A tryptophan near the start of the target's chain, flanked by phenylalanines, marked one end of the binding site. The target was a 4-carboxymuconolactone decarboxylase domain protein from Pseudomonadota, and its partner was a 63-residue minibinder. All structures and binding effects described here were inferred by computation, not observed in experiments.

Target sequence: MRVEVKPDREYAWFIRPFFWLQKRNYGQVLIPGKCWGRSPRLFAAVATLYGVINRKRSPIDPVLRSLVTVRVSQLNWCRFCVDINAMTLIKRAGSSEKVEALANWRESPLFDERERAVLDYTEAMTGLDGVSDEQAARLKPWFDDDAMVELTGLIAFQNMSAKFNAALDIAPQGFCQLPVQPERPAQPDSKDV

Starting binder sequence: SPLEDRQEKEYDKAFWDLSGAALYFAEYGDPSKEQAAQILQYVRDYAKAADAFYGDDLQDDQF

Folding the sequences together gives this model.
Amino acid sequence: MRVEVKPDREYAWFIRPFFWLQKRNYGQVLIPGKCWGRSPRLFAAVATLYGVINRKRSPIDPVLRSLVTVRVSQLNWCRFCVDINAMTLIKRAGSSEKVEALANWRESPLFDERERAVLDYTEAMTGLDGVSDEQAARLKPWFDDDAMVELTGLIAFQNMSAKFNAALDIAPQGFCQLPVQPERPAQPDSKDV
Amino acid sequence: SPLEDRQEKEYDKAFWDLSGAALYFAEYGDPSKEQAAQILQYVRDYAKAADAFYGDDLQDDQF
Repeated sequence: MRVEVKPDREYAWFIRPFFWLQKRNYGQVLIPGKCWGRSPRLFAAVATLYGVINRKRSPIDPVLRSLVTVRVSQLNWCRFCVDINAMTLIKRAGSSEKVEALANWRESPLFDERERAVLDYTEAMTGLDGVSDEQAARLKPWFDDDAMVELTGLIAFQNMSAKFNAALDIAPQGFCQLPVQPERPAQPDSKDV
Repeated sequence: SPLEDRQEKEYDKAFWDLSGAALYFAEYGDPSKEQAAQILQYVRDYAKAADAFYGDDLQDDQF
């Protein structure tokens, strides 16, 4: 990991109850929270935004949100994100089938037309080529303008979170019991050859 | 349902009370003893409201 985390007692006082909530909900403190928490302003803003986007009565249903978050996690090589979001998808879907198929979703019969349109849009937003008019138009049967803003905000936020965690080399914390991490091509030693 | 609508209102209030306190103290520093007691009350209210509103559903408002 590229930054050090602090003992809980060294964080700003208002942050520590959030660590208690995480221990209560996940059984342990989440390391990304301890990284963000080195900047109390970033911590408070990110925690608030995350809660708004992922609220229970979001127009984007929980299974679809989890498909998006896992796919963004995979594309950004965020090992922490894949671990926790895969667990969430498995729990919400009631099966591991979708998480196991997600890396090759185009070749899988497990995803309906709405899910496929969303995954294609998610990949376009995450990649370098941008979103085409056809990709955006494909969403219109299921997403009015309010829902489109919510979906786009979710994808953009998960990219910010995944990029932060991957750039700081934050490790998985053992939430998912299945081998859900994408296989990364071997990389040469960073020492010049 | 009327019950779920009430639970949502209670959850929304608890979420914004806690978030507002976090944003305030991120900017303005350490709380007094009285303010710290209020933050802890916001945390308890949030945990209670989240339990009621989410029930068995998975909550995903953490990062």

The binder had two helices and a tail. Its first helix lay across target Phe14, Phe18, Ala44, Thr48 and Val52, with acidic side chains reaching target Arg41, Lys56 and Arg57. Its second helix covered the target's Trp13, Pro17, Trp20 and Leu21. The tail ended in binder Phe63, lodged among target residues that included Trp36, Phe43 and Tyr50.

Round 1 tested F63V, and the variant's predicted affinity stayed level with that of the starting design. The smaller valine lost the packing against target Tyr50 but still reached Trp36, Phe43, Val46 and Ala47, and its backbone hydrogen-bonded to target Gly33. These contacts may have made up for the missing ring. The mutation was not kept.

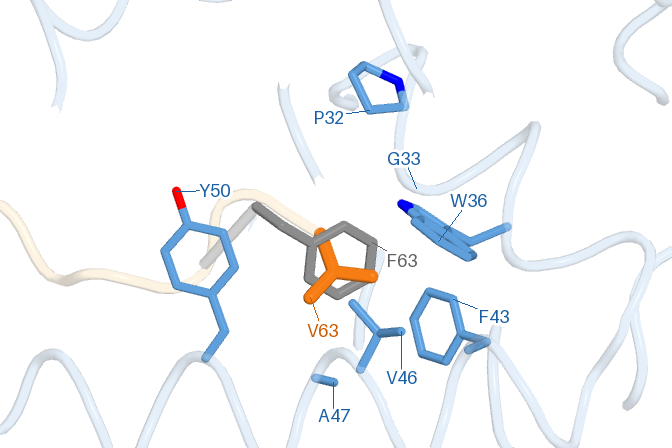
F63V beside target Trp36, Phe43, Val46 and Tyr50, with the old side chain gray, the new one orange and target residues blue. These views use one predicted model apiece and draw its polar contacts as dashes; the text counts only contacts that most of the models share.

Round 2 combined A47L, Y54F and D57S, which was likely a large setback. Binder Ala47 had grazed target Trp20, Leu21 and Arg24, while binder Tyr54 and Asp57 had held target Lys56 by a hydrogen bond and a salt bridge. The variant could not be placed reliably, so no contacts explained the result, and the starting design stood.

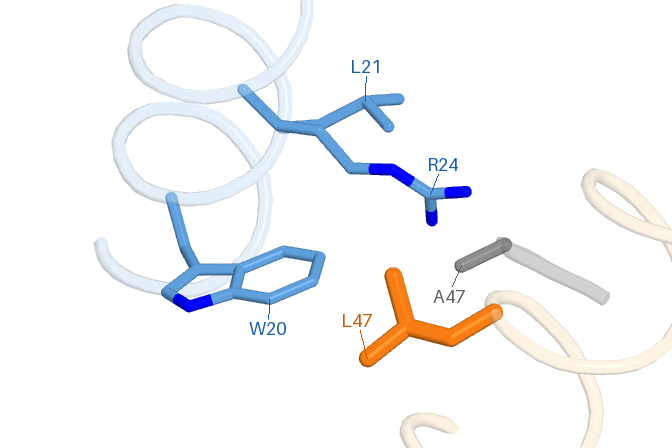
A47L in the binder, near target Trp20, Leu21 and Arg24.

In round 3, D60V was classed as affinity-enhancing by the prediction. The aspartate had formed salt bridges with target Arg65 and Arg92, whereas valine only brushed target Tyr26 and Tyr50. Meanwhile, binder Asp57 switched its salt bridge from target Lys56 to Arg92. The benefit may therefore have come from a rearranged tail more than from the valine's own contacts. D60V was carried forward.

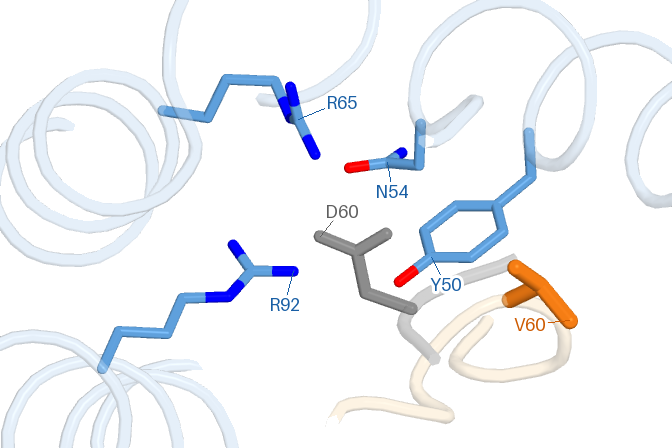
D60V with target Tyr50, Asn54, Arg65 and Arg92.

Round 4 introduced I39W, A47M and Q59W, and the computed consequence was preserved binding. Binder Trp39 reached beyond target Trp13 to Phe14 and Phe18, and binder Met47 settled against target Leu21 and Arg24. Binder position 59, however, exchanged hydrogen bonds for packing, and binder Val43 lost target Trp20 and Leu21. Gains and losses perhaps cancelled, and none of the mutations was retained.

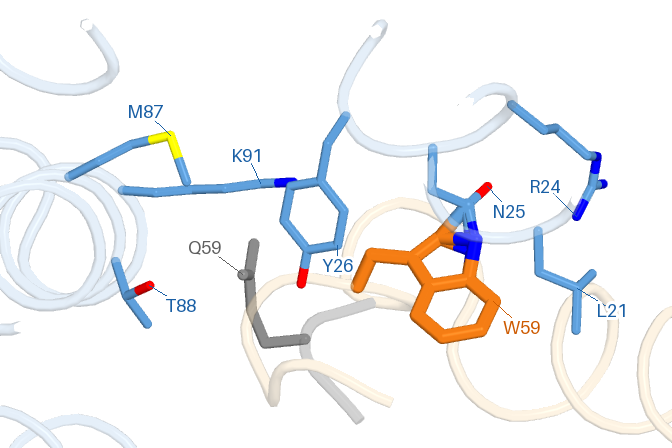
Q59W among target Leu21, Arg24, Asn25 and Tyr26.

Round 5 assessed I39F alone, and the predicted verdict was beneficial. Isoleucine had rested only on target Trp13, but phenylalanine also met Phe14, Pro17 and Phe18, with no loss elsewhere. A flat, nonpolar ring plausibly suited this aromatic cluster. Tryptophan had reached much the same patch, but its companion mutations had obscured its worth. I39F joined D60V in the best design so far.

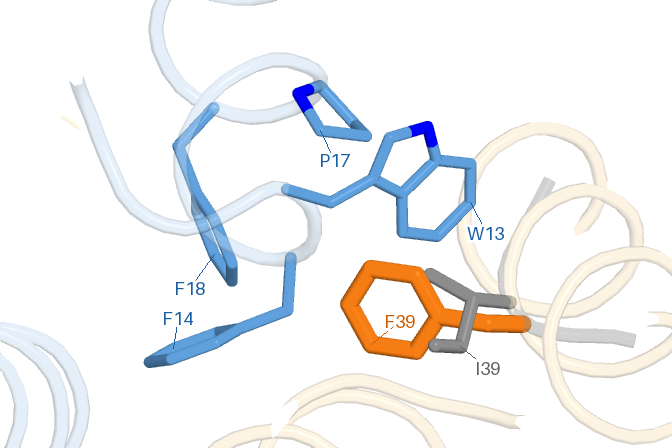
I39F beside target Trp13, Phe14, Pro17 and Phe18.

In round 6, the affinity of the E4R, D57G and L58V variant was predicted to sink below that of the best design so far. Binder Glu4 had paired with target Lys56 and Arg57, and arginine instead put a positive charge beside that lysine. Binder Gly57 gave up the salt bridge to target Arg92, while binder position 58 remained marginal. Poorer charge matching was a reasonable explanation, though no single mutation could be blamed.

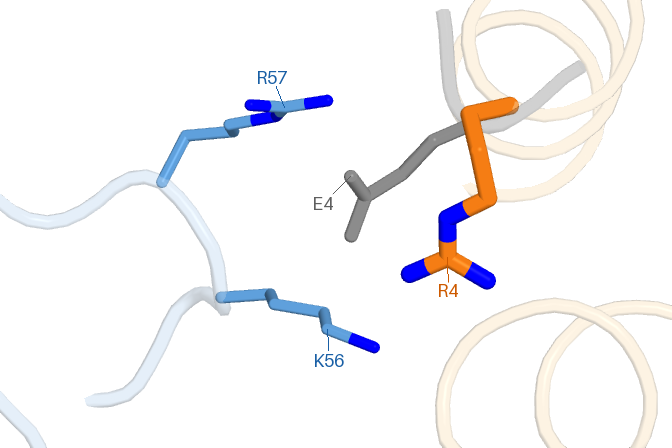
E4R next to target Lys56 and Arg57.

L18M, in round 7, was likely a wash. Methionine lay against target Phe18 just as leucine had, suggesting that either nonpolar side chain could cover the ring. Leucine stayed.

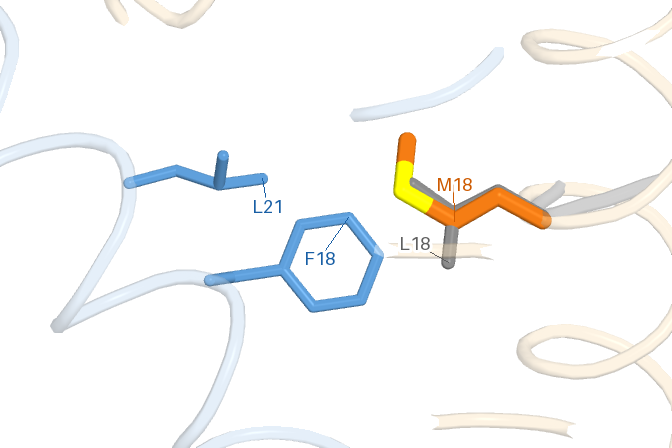
L18M with target Phe18 and Leu21.

Round 8 brought together A22F, A26D and Q62V, a set computed to be strongly affinity-reducing. Binder Phe22 touched more of the target than alanine had, and binder Asp26 traded packing on target Phe14 and Pro40 for a salt bridge to Arg41. Binder Val62 lost the glutamine's packing and its hydrogen bonds to target Tyr50 and Asn85, while binder Ala36 and Leu40 parted from target Trp13. The local gains seemed to come at the expense of the wider fit, and the set was dropped.

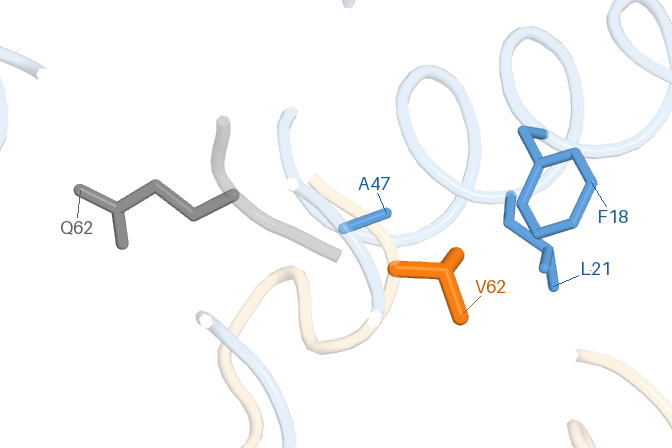
Q62V, with the old binder laid onto the new pose, near target Phe18, Leu21 and Ala47.

The modelled consequence of Q62R in round 9 was essentially unchanged binding. Like glutamine, arginine lay against target Tyr26, Tyr50 and Ile84 and hydrogen-bonded to Asn85. It lost the hydrogen bond to target Tyr50 but added others to Thr88 and the Ile84 backbone. A long side chain with a polar tip apparently served in either form, and glutamine was retained.

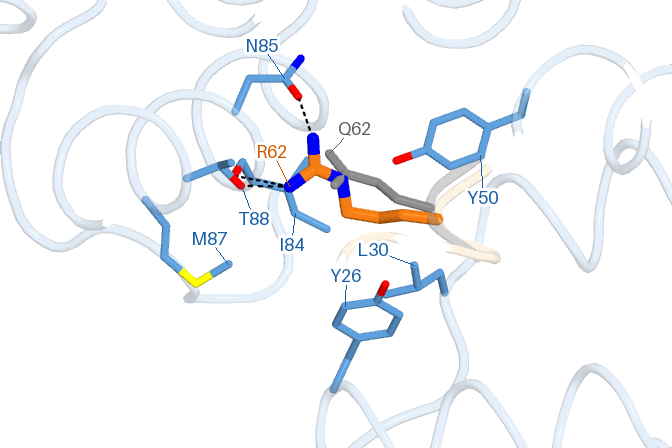
Q62R among target Tyr26, Leu30, Tyr50, Ile84, Asn85 and Thr88.

Round 10 evaluated S19H, G29P and D61Y, and the computed verdict was favorable. Binder His19 kept the serine's contact with target Thr48 and added target Ala47. Binder Pro29 made a backbone hydrogen bond to target Trp13, where glycine had made no lasting contact, and may also have stiffened the loop. Binder Tyr61 kept a backbone hydrogen bond to target Gln22 and laid its ring on target Phe18 and Ala47. Some contacts lapsed, including that of binder Phe39 with target Phe18. The credit could not be divided, and all three mutations were carried forward.

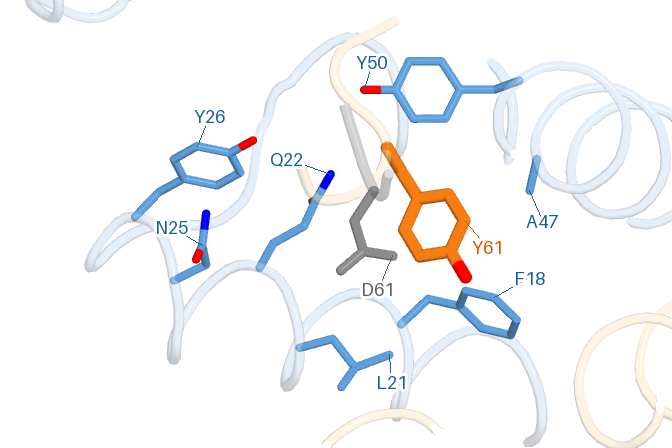
D61Y with target Phe18, Gln22, Ala47 and Tyr50.

With F15Q, E27I and F53Y in round 11, predicted affinity stayed level with the best design so far. Binder Gln15 kept target Gly51 but lost Thr48 and Val52, binder Ile27 forfeited the salt bridge to target Arg41, and binder Tyr53 held target Lys56 as before. New contacts from binder Tyr54, Gln59 and Tyr61 may have compensated. The set was not adopted.

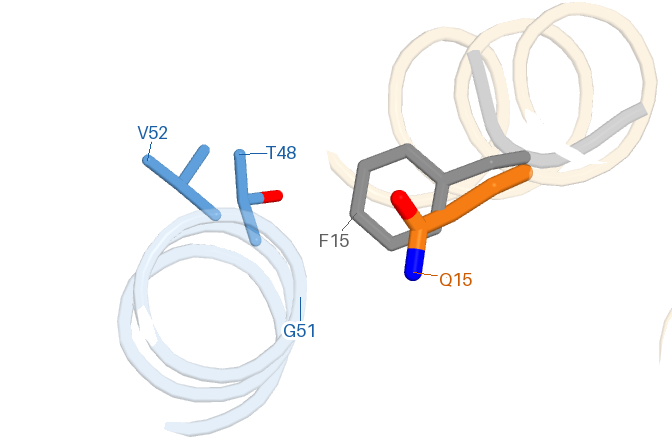
F15Q against target Thr48, Gly51 and Val52.

Round 12, comprising F15Y, A47G and D51E, likely made no appreciable difference. Binder Tyr15 still covered target Gly51 and Val52 and added hydrogen bonds to the target backbone. Binder Gly47 remained peripheral, and binder Glu51 preserved the salt bridge to target Arg24. Hydrogen bonds at an interface replace bonds to water, which may explain why the new ones brought no evident gain.

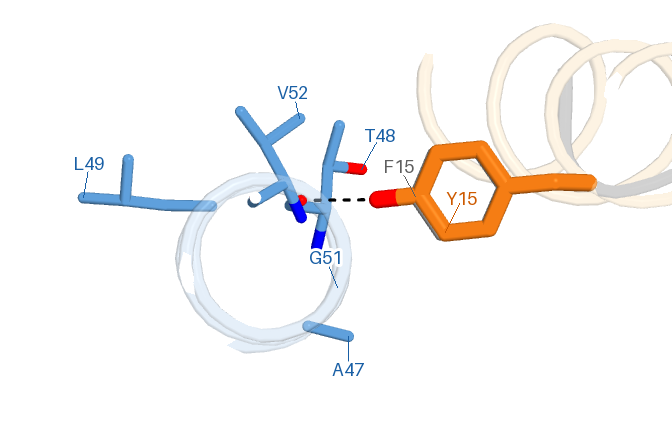
F15Y beside target Thr48, Gly51 and Val52.

In round 13, the prediction marked L18I as affinity-neutral. Moving the side chain's branch point left the contact with target Phe18 intact. Together with the methionine result, this suggested that the exact shape of the nonpolar group mattered little.

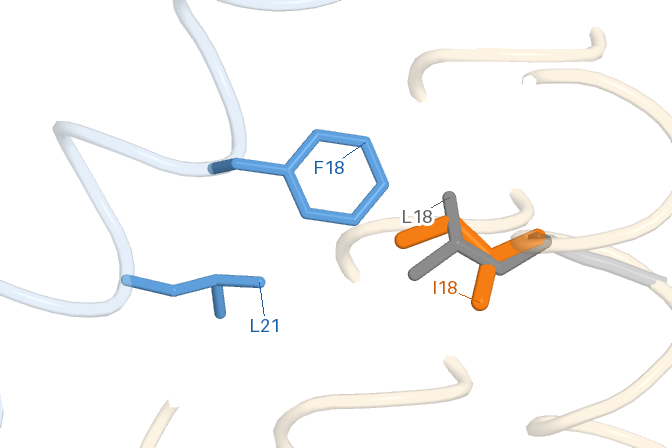
L18I near target Phe18 and Leu21.

Round 14 made the mutation E8Q, whose expected consequence was preserved binding. Glutamine still lay along target Arg57 and replaced the salt bridge with a hydrogen bond. The charge was perhaps dispensable because binder Glu4 and Asp5 also paired with that arginine. The best design so far kept its glutamate.

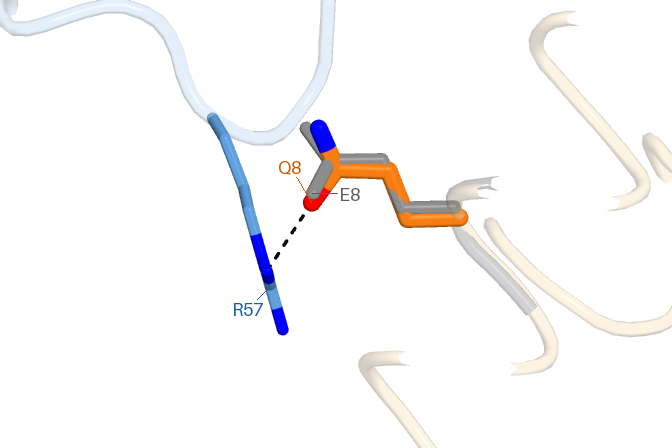
E8Q alongside target Arg57.

Round 15 examined L18E, L23V and P31D, and the predicted verdict was severely detrimental. The original binder residues had covered target Phe18, Ala44 and Trp13, respectively. No dependable model of the new complex emerged, so its contacts were unknown. Placing carboxylates against aromatic surfaces could have been costly, since they must shed water without finding a countercharge, but the shorter valine might also have contributed. The variant was set aside.

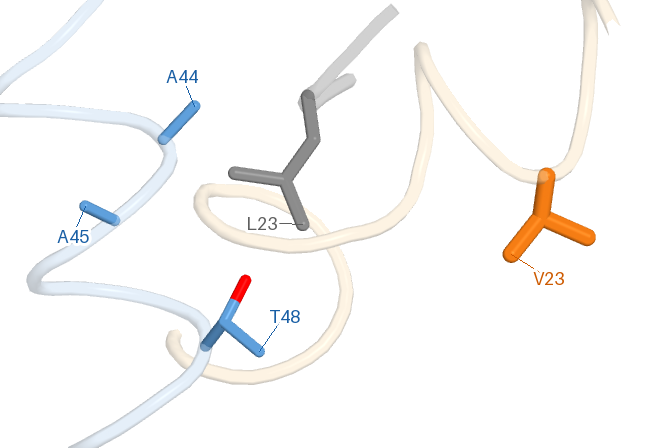
L23V, with the variant laid onto the earlier design's pose, near target Ala44, Ala45 and Thr48.

In round 16, the A47G variant's computed affinity remained about equal to that of the best design so far. Alanine and glycine both merely skimmed target Leu21 and Arg24, so the methyl group probably contributed little. Alanine was left in place.

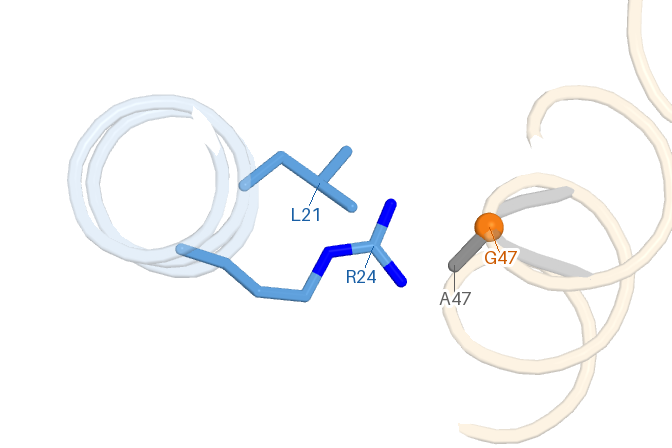
A47G in the binder, beside target Leu21 and Arg24.

Round 17 joined F15D, A22L and D56E and was likely a wash. Binder Asp15 lost the phenylalanine's contacts, and neighboring Trp16 came away from target Thr48 and Val52. Binder Leu22, however, extended beyond target Phe14 and Phe18 to Phe43 and Ala44, while binder Glu56 kept a backbone hydrogen bond to target Lys91. Added packing at one point on the helix may have offset the loss at another. Nothing was carried forward.

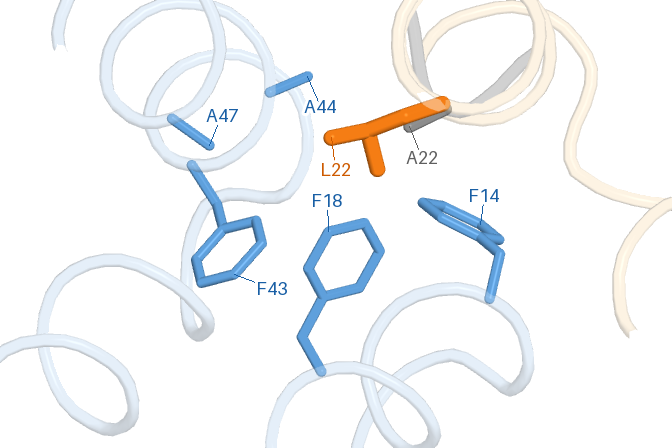
A22L among target Phe14, Phe18, Phe43 and Ala44.

In round 18, F53Y on its own was classed as neutral for predicted affinity. Tyrosine reproduced the phenylalanine's packing and backbone hydrogen bond with target Lys56, neither of which appeared to need the added hydroxyl. Phenylalanine remained.

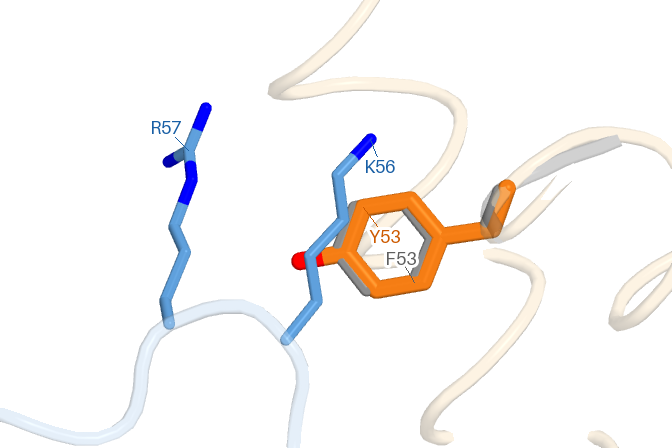
F53Y next to target Lys56 and Arg57.

The best design overall was the one from round 10, which carried S19H, G29P, I39F, D60V and D61Y. It was predicted to bind far better than the start, and its interface was modelled with confidence.

Final binder sequence: SPLEDRQEKEYDKAFWDLHGAALYFAEYPDPSKEQAAQFLQYVRDYAKAADAFYGDDLQVYQF

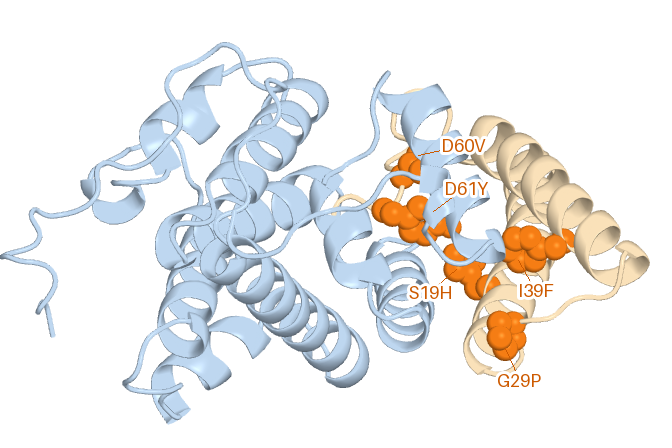
The whole final complex, with the target pale blue, the binder pale orange and the side chains that differ from the start as orange spheres.

The predictions favored, first, nonpolar cover for target Trp13, Phe14, Pro17 and Phe18. Phenylalanine at binder position 39 was the clearest example, supported by binder Phe25, Pro31 and a leucine, isoleucine or methionine at position 18. Binder His19, Pro29 and Tyr61 were favored as a group. Binder Phe15 and Trp16 covered target Thr48 and Val52, although position 15 tolerated varied replacements in combination with other mutations.

In the binder's tail, the predictions preferred valine to aspartate at position 60, which in the final model nestled against target Leu21, Gln22, Asn25 and Tyr26. They accepted a long hydrogen-bonding side chain, glutamine or arginine, at binder position 62, and a nonpolar one, phenylalanine or valine, at 63. Around the edges, acidic binder residues at 4, 5, 8, 27, 51 and 57 met the target's lysine and arginines, though not every salt bridge was needed.

The changes to avoid were all inferred from combined mutations. They included a positive charge facing target Lys56, acids against the aromatic patch, and removal of the polar groups at binder positions 54 and 57 alongside a larger residue at 47. The predictions also disfavored a bulky ring at binder position 22 combined with an acid at 26 and a short nonpolar side chain at 62.